# Shaping a minibinder against arginyl-tRNA synthetase

A phenylalanine on a helix is the landmark of this site on arginyl-tRNA synthetase from Bacillota. Its ring shares the surface with prolines, a tyrosine, an arginine and a charged loop.

Target sequence: MDTKRTIAERIQTIVPELDQEQIVNLLEIPKNSDMGDLAFPAFSLARILRKAPQMIAADIAEKLDKTGFEKIEAVGPYINFFLDKKASLLMF

Starting binder, 94 residues: MKTAAEKLLEIIDELIEIAKEEGRGEKSAKLLKEYVEEYAEEIDNNPELLKSVIKDVRAFAKQQSSKEEIIKEKLKKVAKEFGAEDVVEELEKE

The predicted pose of the binder on its target:
């Protein structure tokens, strides 16, 4: 399963104005893993949604389907995605 | 003589160059530049927007750049110069 496409599909459900390929191309790997495994820079949406980036990040993070992720959190203008590593460790 | 938006754009241009060198975050840095360019007049005339944009640039740098401490210090100078000094405490948070 392509984690980036899963995120893109879920974000597009909330923000239908976006193309899934745009979302995939905007996903970033933070320089430190304690900021998540992937991140979405919500300031990329400010022009389209006419909202402050931190409000966009908070709104999307609240609404996102979090199934399959350890957590999804908004930090400022970023939505940070933490992949579910506990499920792997607990499968024995 | 430079406005707050113009100084922020110079900082973002530095971040774009760092992103190219490090191979991380170039696309999002360019989108941040486009955001500041589009709202430059509002940034220069709305102190709350200026503070919000300073925090957005800081957050990008912290998330994607090895030079985030240098960028933080430049952002603090912009905040002090343009009457947004109360954001300086927020810039120091980790």
């Amino acid at each position: 399963m392509d984690t980036k496409r899963t995120i893109a599909e879920r974000i597009q459900t909330i923000v239908p104005e976006l193309d899934q390929e745009q979302i995939v191309n905007l996903l970033e790997i933070p320089k430190n893993s304690d900021m998540g495994d992937l991140a979405f820079p919500a300031f990329s949406l400010a022009r389209i949604l006419r909202k402050a980036p931190q409000m966009i990040a908070a709104d999307i993070a609240e609404k996102l389907d979090k199934t399959g992720f350890e957590k999804i959190e908004a930090v400022g203008p970023y939505i940070n995605f933490f992949l579910d590593k506990k499920a792997s460790l607990l499968m024995f | 003589m430079k406005t707050a938006a113009e100084k922020l754009l110079e900082i973002i241009d530095e971040l774009i160059e760092i992103a190219k060198e490090e191979g991380r975050g170039e696309k999002s840095a360019k989108l941040l530049k486009e955001y500041v360019e589009e709202y430059a007049e509002e940034i220069d005339n709305n102190p709350e927007l200026l503070k919000s944009v300073i925090k957005d640039v800081r957050a990008f740098a912290k998330q994607q750049s090895s030079k985030e401490e240098i960028i933080k210090e430049k952002l603090k100078k912009v905040a002090k110069e343009f009457g947004a000094e109360d954001v300086v405490e927020e810039l120091e948070k980790e």

At the start, the binder's helix 2 lies against target F43 and R47, while helix 3 runs from target Q54 to the loop around target K31. All structures and binding changes here come from a model's assessment of each variant's interface, not from experiments.

## Mutant 1

Q: What does L32→A/A59→G do, in helices 2 and 3?

A: It is predicted to strengthen binding greatly. Alanine keeps leucine's contact with target F43, while glycine only grazes target P77. Binder L31 now reaches target S44, and binder D56 reaches target F43, so smaller side chains may let the helices settle closer. Both substitutions carry forward into the best design so far.

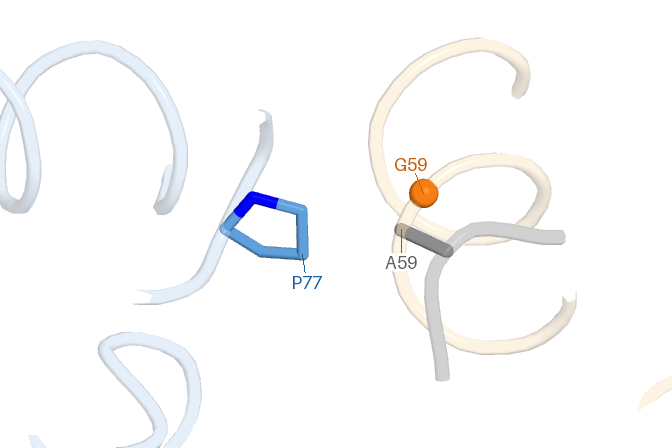
A59→G beside target P77, with the old side chain gray, the new one orange and the target blue. Only one of the repeated predictions is pictured each time, with dashes for its possible hydrogen bonds; the text follows the consensus of the predictions, so the two can differ.

## Mutant 2

Q: How does R24→W/G25→R/A61→Q fare, in a loop and helix 3?

A: The calculation strongly disfavors it. Tryptophan stays against target K31, the new arginine reaches target Y78, and glutamine finds no lasting partner. Binder K62 and Q63 lose their backbone hydrogen bonds to target K31, suggesting that the added bulk displaces the end of helix 3.

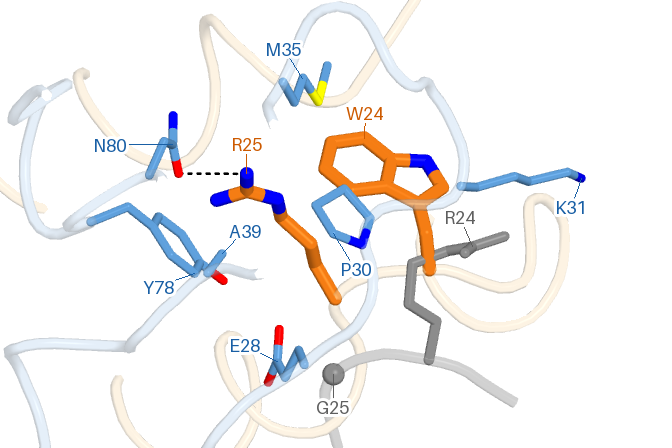
G25→R and R24→W near target E28, K31 and Y78.

## Mutant 3

Q: What follows from S28→Q/Y35→H/E38→D, all in helix 2?

A: Affinity is expected to drop sharply. Glutamine adds contacts with target P41 and Y78, histidine keeps tyrosine's partners, and aspartate retains the salt bridge to target R47. Losses elsewhere, including binder L31 against target F43, may outweigh the gains.

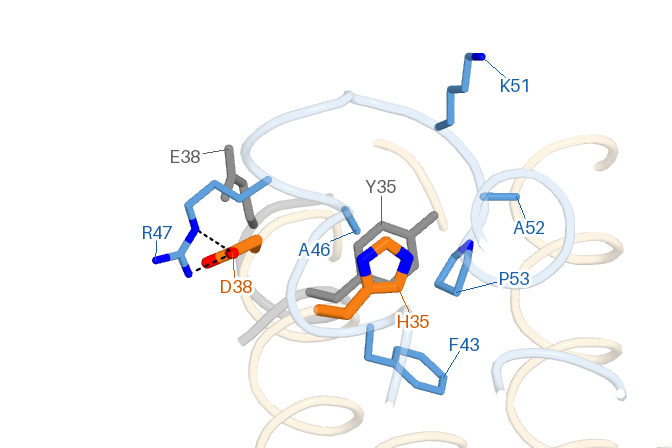
Y35→H and E38→D with target F43, A46, R47 and P53.

## Mutant 4

Q: And F60→Y/Q63→D/S65→N, around the end of helix 3?

A: This mutant is far inferior by the score. Positions 60 and 65 keep their contacts, but the shorter aspartate lacks glutamine's hydrogen bond to target N80. Binder Q64 also loses its bond to target E28, so a thinner polar network is a plausible cause.

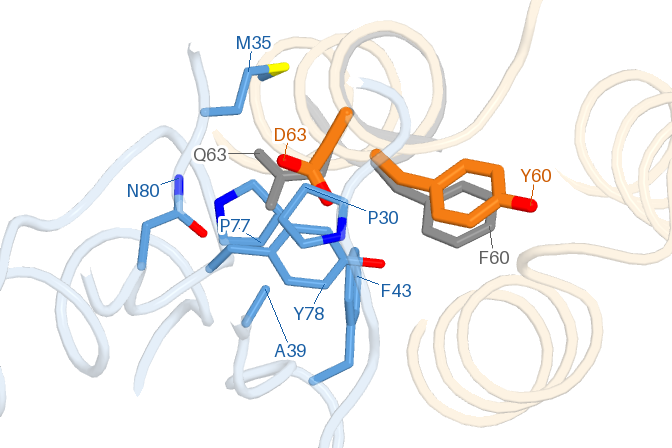
Q63→D and F60→Y among target M35, F43, Y78 and N80.

## Mutant 5

Q: What happens with R24→V/D56→S, in the loop and helix 3?

A: Binding is predicted to weaken greatly. Valine gives up arginine's contact with target K31. Serine still bonds to the backbone of target Q54 but not its side chain, and binder S52 loses its bonds to that residue. Both ends of the interface appear to loosen.

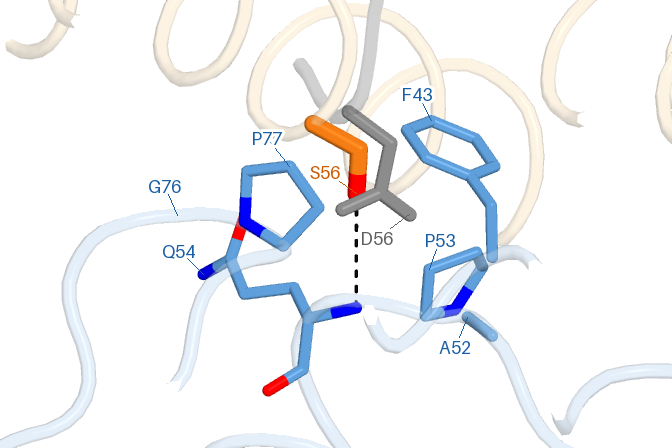
D56→S facing target F43, P53, Q54 and P77.

## Mutant 6

Q: How does A32→G/G59→S compare with the best design so far?

A: It is predicted to be highly deleterious. Without alanine's methyl group, position 32 hardly reaches target F43, and serine merely brushes target G76 and P77. Lost nonpolar contact may be responsible, and glycine could also destabilize helix 2.

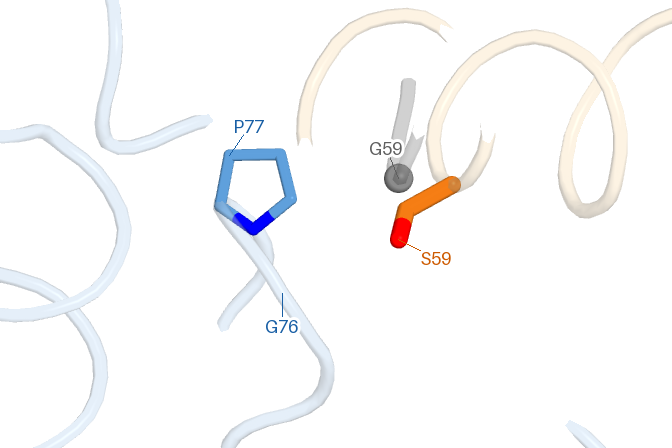
G59→S next to target G76 and P77.

## Mutant 7

Q: What is the effect of Y35→E/S52→H/K55→Y, across helices 2 and 3?

A: It is expected to reduce affinity. Glutamate only skims target F43, A46 and P53, a nonpolar patch that probably suits a ring better than a charge. Histidine loses serine's side-chain bond to target Q54, although the new tyrosine leans on that residue.

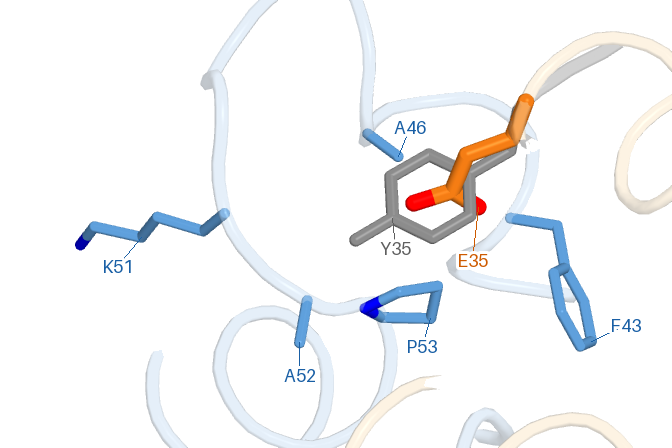
Y35→E at target F43, A46 and P53.

## Mutant 8

Q: What about L31→K/Y35→H/Q64→T, in the same helices?

A: It is heavily disfavored by the calculation, which cannot place the binder reliably. The new contacts are therefore unknown. Lysine puts a charge where leucine met target F43 and S44, and threonine may be too short for glutamine's bonds to target E28, I29 and K31.

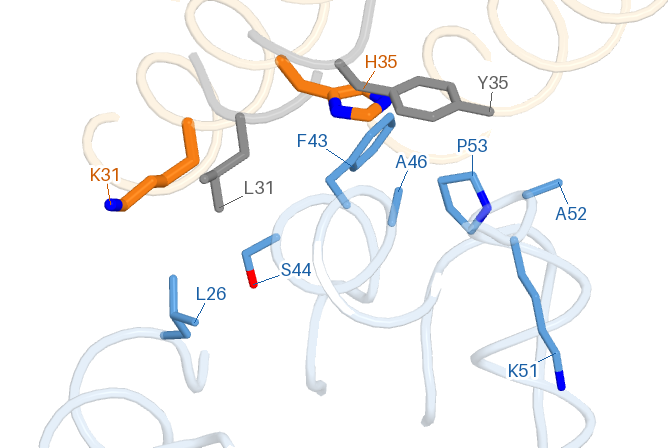
Y35→H and L31→K with target F43, S44, A46 and P53.

## Mutant 9

Q: How does helix 3 respond to D56→V/K62→E?

A: Much weaker binding is predicted. Valine still touches target F43 and P53, but its side chain cannot make aspartate's hydrogen bonds to target Q54, a likely cost. Position 62 keeps its backbone bond to target K31, which gains a salt bridge from binder E68.

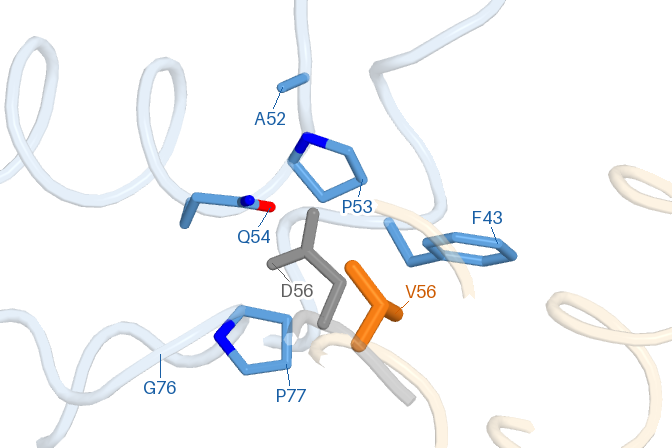
D56→V near target F43, P53, Q54 and P77.

## Mutant 10

Q: What comes of R24→E/A32→Q/S52→D, spread over the loop and helices 2 and 3?

A: A large loss of affinity is expected. Position 24 shifts from target K31 to I29, and binder K62 and S65 lose their backbone bonds to that lysine. Glutamine still meets target F43, but bonding to target Q54 thins at binder positions 52 and 56.

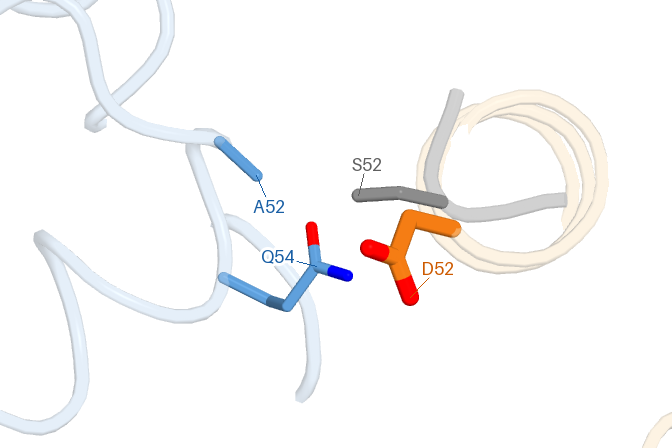
S52→D beside target A52 and Q54.

## Mutant 11

Q: Where does G25→H/G59→I/Q63→Y stand, in the loop and helix 3?

A: By the score it is far inferior, and no dependable bound arrangement emerges. The glycines lay close to target E28 and P77, where larger residues may not fit. Tyrosine also replaces the amide that bonded to target N80.

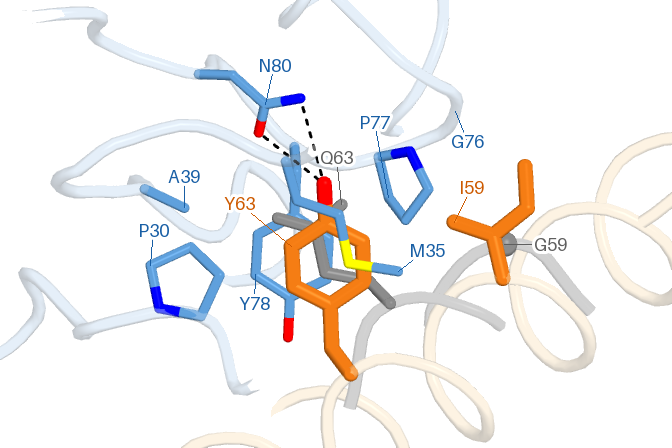
Q63→Y and G59→I with target M35, P77, Y78 and N80.

## Mutant 12

Q: What does S28→P/A32→Q do in helix 2?

A: The pair is predicted to be severely deleterious, leaving the binder's position uncertain. Proline removes the hydroxyl that bonded to target E28 and may distort the helix. Glutamine adds polar bulk where alanine met target F43.

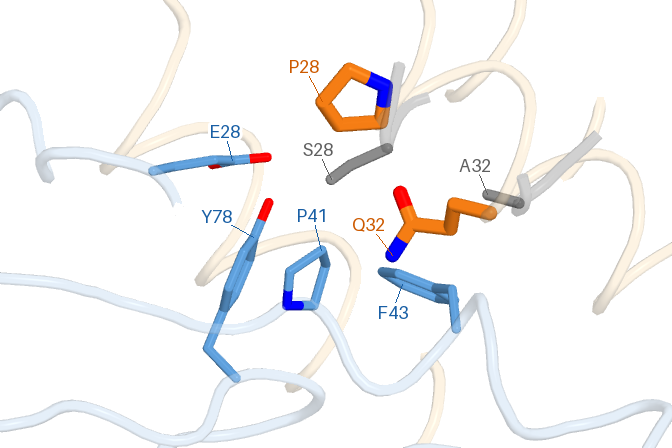
S28→P and A32→Q with target E28, P41, F43 and Y78.

## Mutant 13

Q: How is A32→L/V57→L/S65→D judged?

A: It is expected to reduce affinity greatly, with no reliable complex to explain why. Both leucines enlarge helical residues near target F43 and could crowd it. Aspartate replaces a loop serine whose backbone bonded to target K31.

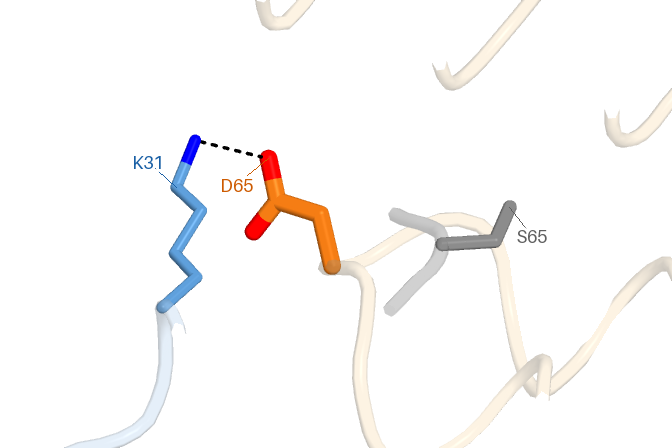
S65→D with target K31.

## Mutant 14

Q: What results from G25→L/E38→D/A61→S?

A: The calculation disfavors it by a wide margin. Aspartate keeps the salt bridge to target R47, while leucine and serine make no persistent contact at positions that were already peripheral. Binder Q64 loses its bonds to the backbone of target I29 and K31, suggesting an indirect disturbance.

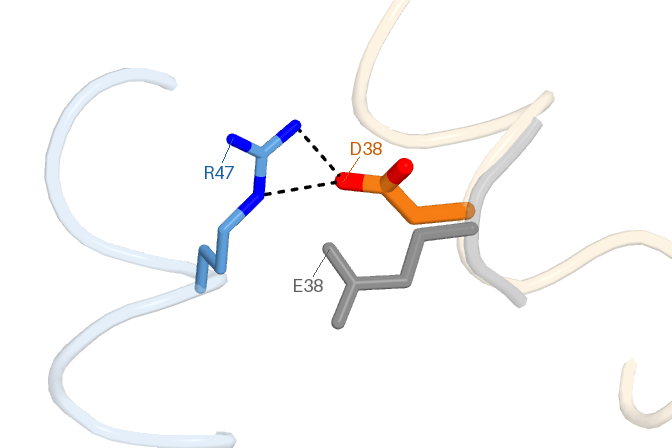
E38→D opposite target R47.

## Mutant 15

Q: What about E38→D/F60→Y/K62→E, in helices 2 and 3?

A: This combination is expected to enhance affinity. Tyrosine touches target F43 as well as phenylalanine's partner, target Y78. The salt bridge to target R47 and backbone bond to target K31 persist, and binder S28 gains contacts with target E28, P41 and Y78. Glutamate may also suit the positive charge of target K31.

Each substitution appeared earlier in a disfavored mutant, so the accompanying changes seem to matter. All three carry forward into the new best design so far.

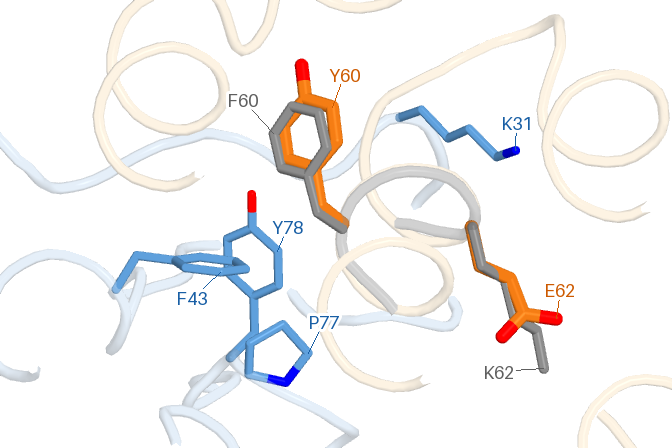
F60→Y and K62→E with target K31, F43, P77 and Y78.

## Mutant 16

Q: How does L31→Q/Y35→Q/D38→N fare along helix 2?

A: It is predicted to weaken binding. Position 31 still meets target S44, but position 35 loses target F43 and A46, keeping only P53. Neutral asparagine cannot form the salt bridge to target R47. Either loss could contribute.

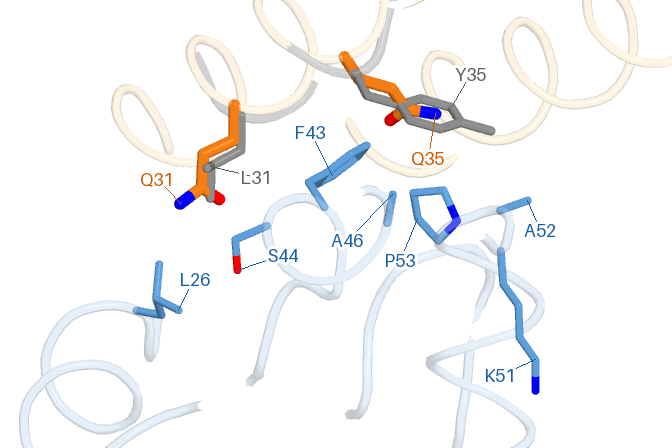
Y35→Q and L31→Q near target F43, S44, A46 and P53.

## Mutant 17

Q: What happens with A32→I/E62→I?

A: It is much inferior by the score. Both positions keep their contacts, with target F43 and K31 respectively. However, binder Y35 leaves target F43 and binder S28 leaves target P41, as though branched isoleucine pushes helix 2 outward.

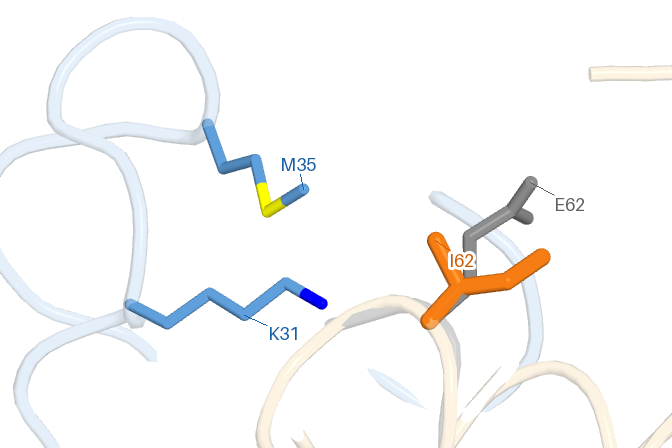
E62→I beside target K31 and M35.

## Mutant 18

Q: And A32→Y/D38→P/E62→Q?

A: Predicted binding weakens sharply. Tyrosine meets target F43, but binder Y35 and D56 lose that ring, perhaps through crowding. Proline removes the salt bridge to target R47 and may strain helix 2. Glutamine preserves the backbone bond to target K31.

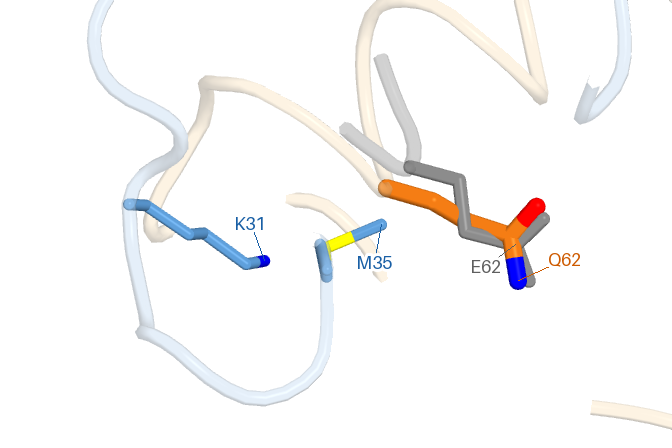
E62→Q beside target K31 and M35.

## What this target wants from a binder

The best design overall is mutant 15, which carries L32→A/E38→D/A59→G/F60→Y/K62→E and is predicted to bind far more strongly than the start.

Final sequence: MKTAAEKLLEIIDELIEIAKEEGRGEKSAKLAKEYVEDYAEEIDNNPELLKSVIKDVRGYAEQQSSKEEIIKEKLKKVAKEFGAEDVVEELEKE

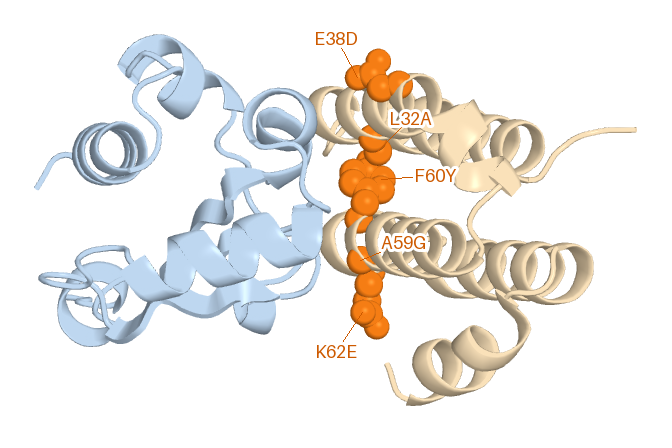
The final complex, with the target pale blue, the binder pale orange and side chains that differ from the start as orange spheres.

Substitutions always came in groups, so preferences at single positions are inferences. Around target F43, the predictions favor a small alanine at binder position 32, with tyrosines at 35 and 60 covering the neighboring nonpolar surface. They also favor leucine at 31, against target S44, and glycine at 59, near target P77.

Around that core, they favor polar side chains of suitable reach. Binder S52 and D56 bond to target Q54, an acid at binder position 38 pairs with target R47, and binder S28 links target E28 and Y78. Binder Q63 reaches target N80, while binder R24, Q64, E68 and the backbone of positions 62, 63 and 65 hold the loop containing target K31.

The predictions disfavor mutants that add bulk at binder positions 25, 32 or 59, strip position 32 to glycine, put proline in helix 2, or give up hydrogen bonds to target Q54 and the K31 loop.